The starting design was a nanobody directed at a target annotated as cell division protein ZipA from Gammaproteobacteria.

Target sequence: MNMLGTLYFMTGKMGAGKSTFAERYAREHSVALISEDAWLAALYPDEIRNFSDFLDRHKRLLSVMQPHIQSLLQVGTSVILDFPANTVAARQGFKQLAEAVGANHQLFHLDVADELCLSRLETRRTEQPERAHFDTPEVFEQVTALFEEPTSDEALNVTVVTHTG

Starting nanobody: EVQLVESGGGLVQAGGSLRLSCAASGSFDDVLIVGWYRQAPGKQRVVVASIDLGGSTFYSNSVKGRFTISRDNAKNTVYLQMNSLKPEDTAVYYCWLLFPNLNIYWGQGTQVTVSS

Residues are numbered sequentially along each chain, without an antibody numbering scheme. The nanobody's CDR3 lay against the target's Phe51, Phe54 and Asp37, its framework covered target His133 and Phe134, and CDR1 and CDR2 met the helix bearing target Gln142 and Leu146. All structures and binding effects here were predicted from computer models, not measured. Each variant was compared with the template, the best design up to that point.

The first variant put methionine in place of CDR1's Leu32, which rested against the target's Leu146. In a word, the prediction was worse, and by a wide margin. No reliable pose emerged, so the cause was unclear, though a flexible chain may have supported this contact less well.

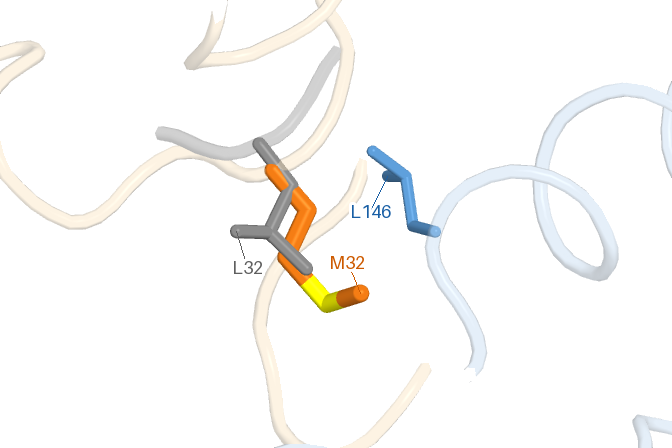
Methionine in place of Leu32 near target Leu146, with the old side chain gray, the new one orange and the target blue. The close-ups each come from a single predicted structure, whose polar contacts are dashed; a bond that most other predictions lack is treated as absent in the text.

Next came leucine in place of Phe99 and glutamine in place of Ile104. Phe99 had nestled among the target's Phe51, Phe54, Leu55 and His58, while Ile104 touched target Phe134. Under these edits, predicted affinity moved downward. The pose was uncertain. Either the lost ring or the added polarity could have weakened hydrophobic packing.

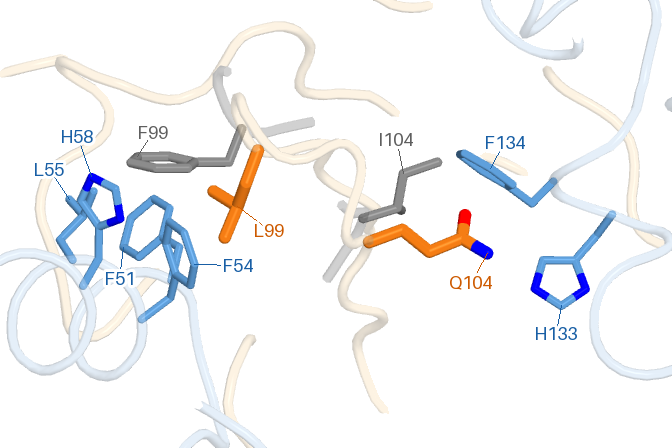
Leucine at 99 and glutamine at 104, with target Phe51, Phe54, Leu55, His58 and Phe134.

Isoleucine was tried in place of CDR3's Leu102, a neighbor of the target's Pro84. Modelled engagement of the target waned sharply. The model could not place this variant with confidence; branching next to the backbone may have suited the loop poorly.

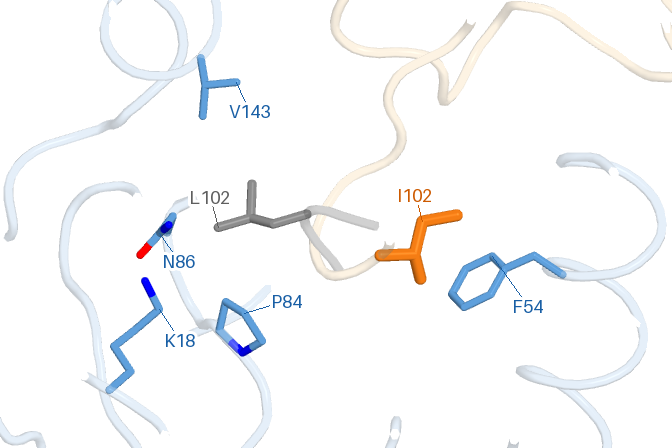
Isoleucine in place of Leu102, with target Lys18, Pro84 and Asn86.

Another variant had alanine in place of CDR1's Val31, which leaned on the target's Phe51. Given this edit, the model expected greatly diminished binding. It offered no dependable pose, but alanine plausibly covered too little of the ring.

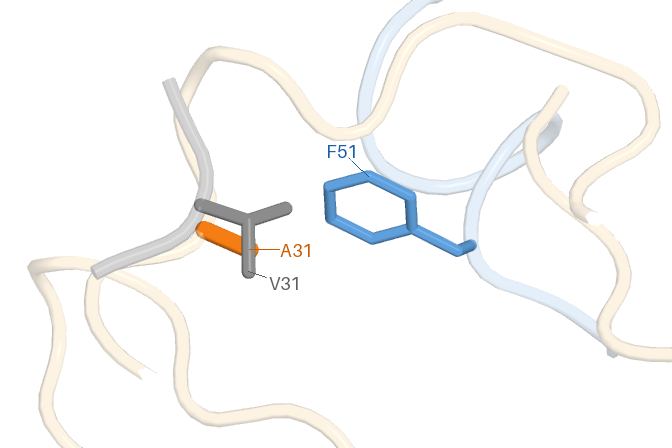
Alanine in place of Val31 beside target Phe51, with the variant laid onto the earlier design's pose.

Methionine went in place of CDR3's Leu98, which contacted the target's Val143. The computed verdict, in a word, was better. Met98 kept that contact, and the binder's Ser56 gained a backbone hydrogen bond with target Gln142. The longer, pliable side chain perhaps fitted this hydrophobic spot more comfortably. This variant became the template.

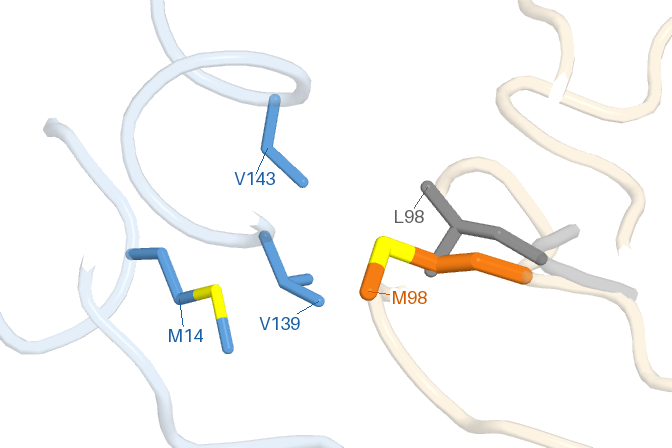
Methionine in place of Leu98, with target Met14, Val139 and Val143.

Histidine was then tested in place of CDR2's Phe58, which lay against the target's Glu138. Under this edit, predicted affinity hardly moved. His58 met target Gln142 instead, and the binder's Ser56 lost its hydrogen bond. This polar patch apparently accepted either ring, and the template stayed as it was.

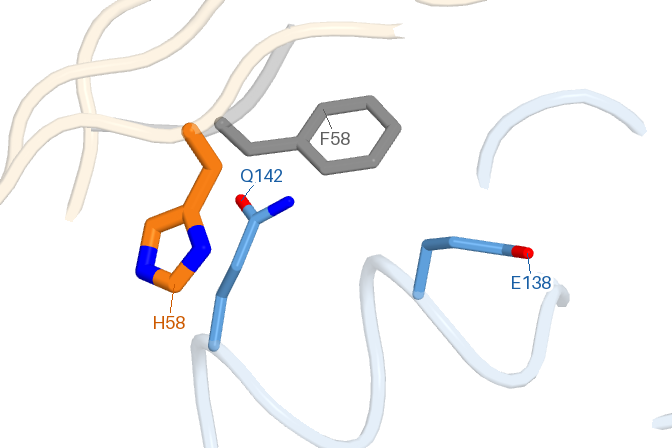
Histidine in place of Phe58, with target Glu138 and Gln142.

One variant paired tryptophan in place of Leu32 with alanine in place of CDR2's Asp52; both old residues touched the target's Leu146. Modelled engagement persisted essentially unchanged. Trp32 spread across target Thr87, Val143, Leu146 and Phe147, while Ala52 only grazed the surface. The binder's Pro100 and Leu102 gained contacts, but Val31 left target Phe51, and Phe99 left target Leu55 and His58. Gains and losses may have cancelled, and the pair was not kept.

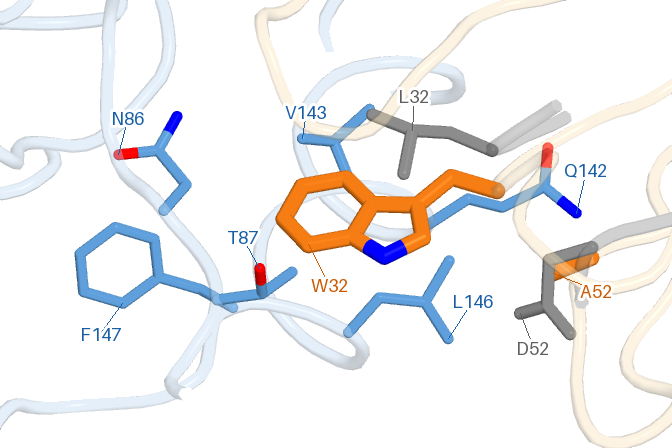
Tryptophan at 32 and alanine at 52, with target Thr87, Gln142, Val143, Leu146 and Phe147.

Valine went in place of CDR3's Asn101, which only brushed the target's Glu36, Asp37, Phe54 and Pro84. Given valine, the model expected much poorer binding. No trustworthy pose resulted. Such faint contacts explained little, though asparagine may have helped shape the loop or suited the nearby acids.

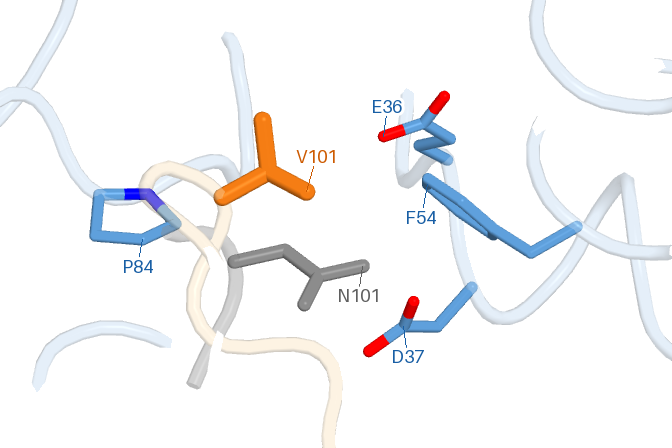
Valine in place of Asn101, with target Glu36, Asp37, Phe54 and Pro84.

Valine in place of Ser56 was combined with tyrosine in place of Trp96. Ser56 had the backbone hydrogen bond with the target's Gln142, and Trp96 lay against target Phe134. Summed up briefly, the prediction was far worse. Val56 made no lasting contact, although Tyr96 still reached Phe134. The binder's Phe58 shifted from target Glu138 to Gln142, and Leu102 left target Pro84. The smaller ring may have loosened the fit, but neither edit was tested alone.

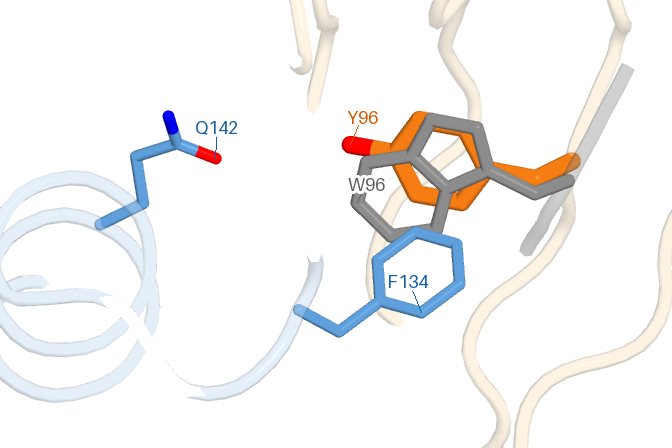
Tyrosine in place of Trp96, with target Phe134 and Gln142.

Valine was also tried in place of CDR2's Ile51, which skimmed the target's Gln142. Under this edit, computed affinity stayed about level. Val51 was just as marginal, probably explaining the tolerance, and new contacts between the binder's Val2 and target Ser52 brought no clear benefit. The template was retained.

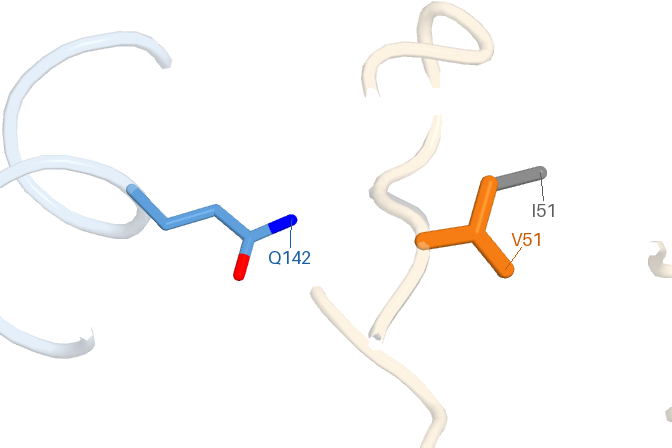
Valine in place of Ile51, with target Gln142.

Lysine in place of CDR1's Ser27 came with glutamate in place of Ser56. Ser27 had lightly touched the target's Phe51 and Leu55, while Ser56 bonded to target Gln142. Predicted engagement fell steeply. The pose was unresolved. Lysine beside a hydrophobic patch, or glutamate near target Glu138, could have been responsible.

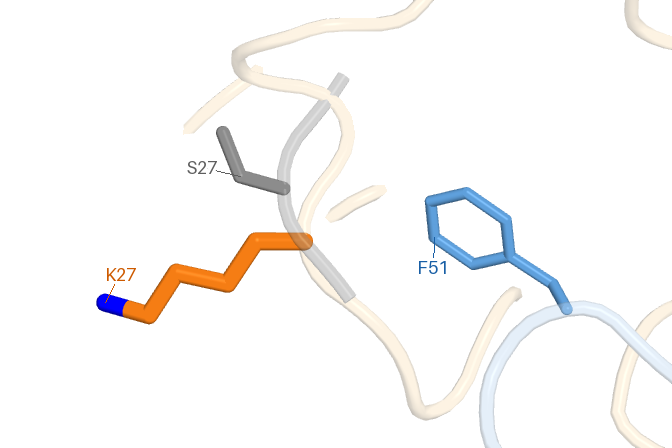
Lysine in place of Ser27, with target Phe51.

Asparagine in place of CDR2's Gly54, which had no consistent contact, was paired with glutamate in place of Leu102, beside the target's Pro84. Given these edits, the model expected improved binding. Glu102 lay against target Met14 and formed a salt bridge with target Lys18. Asn54 grazed target Leu146, which the binder's Leu53 now contacted, while Ser56 lost its hydrogen bond. Charge pairing was a likely contributor, though it was not isolated. Both edits joined the template.

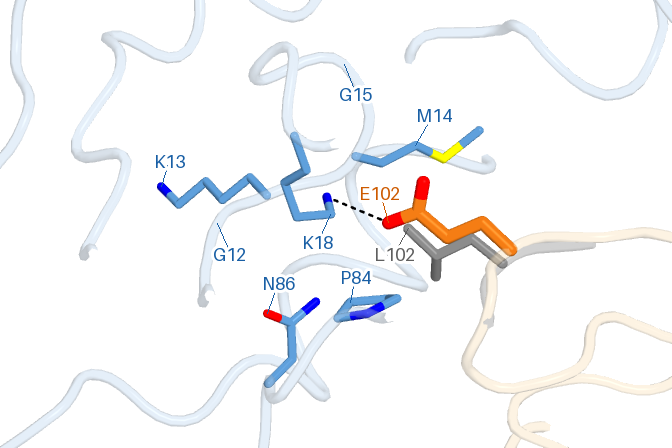
Glutamate in place of Leu102, with target Met14, Lys18 and Pro84.

Arginine was placed at CDR3's Asn103, which hydrogen-bonded to the target's Asp37. In a word, the prediction was worse. Arg103 formed a salt bridge with Asp37 and touched target Phe54, but the binder's Met98 lost a contact it had by then made with target Met14. Accommodating the long side chain may have disturbed the loop.

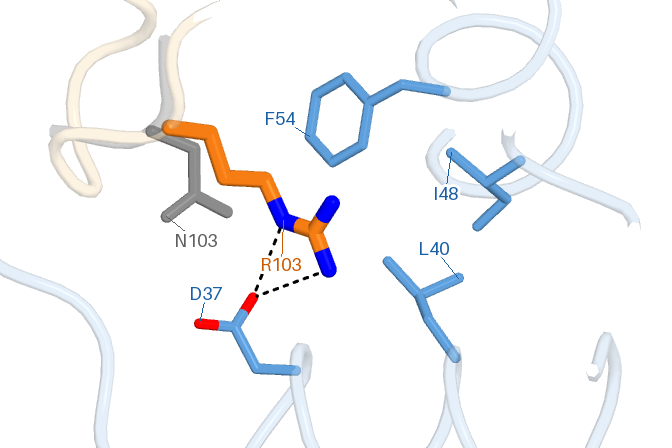
Arginine in place of Asn103, with target Asp37 and Phe54.

Histidine in place of Phe58 returned, alongside phenylalanine in place of CDR3's Tyr105. Phe58 now touched the target's Glu138 and Gln142, and Tyr105 its Asn50, Phe51 and Phe54. Under these edits, predicted affinity dropped a long way. The binder adopted a different pose, with His58 just reaching target Ala145 and Phe105 retaining only Phe51. Histidine alone had been neutral on an earlier template, which cast suspicion on the missing tyrosine hydroxyl without proving it responsible.

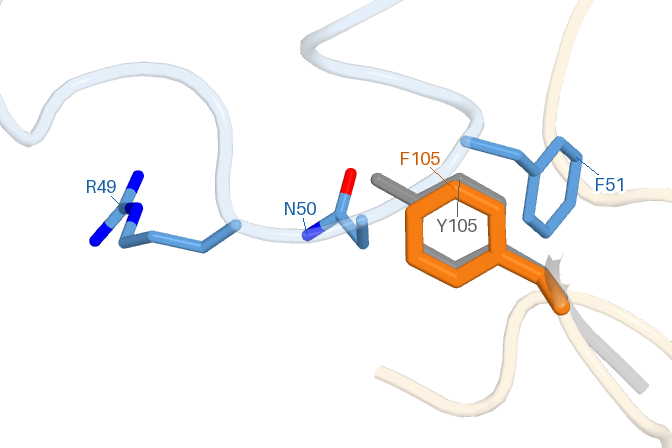
Phenylalanine in place of Tyr105, with target Arg49, Asn50 and Phe51 and the old binder laid onto the new pose.

Leucine was tried in place of Asp52, which sat against the target's Leu146. Modelled engagement intensified. Leu52 contacted both Gln142 and Leu146 of the target, and the binder's Asn54 settled against Leu146 too. Replacing a charge with a hydrophobic side chain large enough to reach the helix probably helped. The edit was kept.

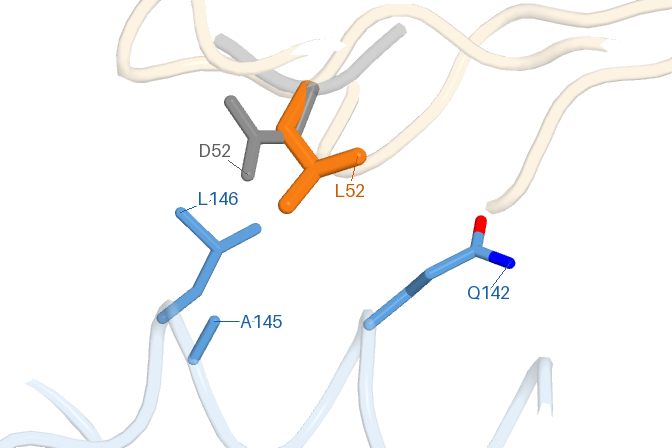
Leucine in place of Asp52, with target Gln142, Ala145 and Leu146.

That variant was the best overall, carrying Leu52, Asn54, Met98 and Glu102. Its predicted binding was far better than the starting design's, and its interface was modelled with confidence.

Final nanobody: EVQLVESGGGLVQAGGSLRLSCAASGSFDDVLIVGWYRQAPGKQRVVVASILLNGSTFYSNSVKGRFTISRDNAKNTVYLQMNSLKPEDTAVYYCWLMFPNENIYWGQGTQVTVSS

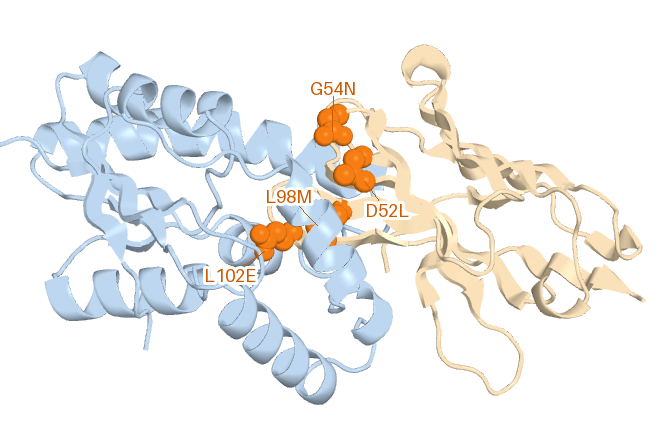
The final complex, with the target pale blue, the binder pale orange and side chains that differ from the start as orange spheres.

The predictions favored hydrophobic cover over three parts of the target. The patch around its Phe51 and Phe54 took the binder's Val31, Leu97, Phe99 and Tyr105. Its Phe134 took Tyr37, Val47, Trp96, Ile104 and Trp106, and its Val143 and Leu146 took Leu32, Ile33, Leu52 and Met98. Among polar contacts, the preferred arrangement had binder Glu102 facing target Lys18, a compact Asn103 at target Asp37, and Ser50 bonded to target Gln142.

The models argued against methionine at binder position 32, alanine at 31, valine at 101, isoleucine at 102 and arginine at 103, even with its salt bridge. Paired edits also suggested caution in trimming the aromatics at 96, 99 and 105 or replacing Ser56, while positions 51 and 58 each tolerated a modest change.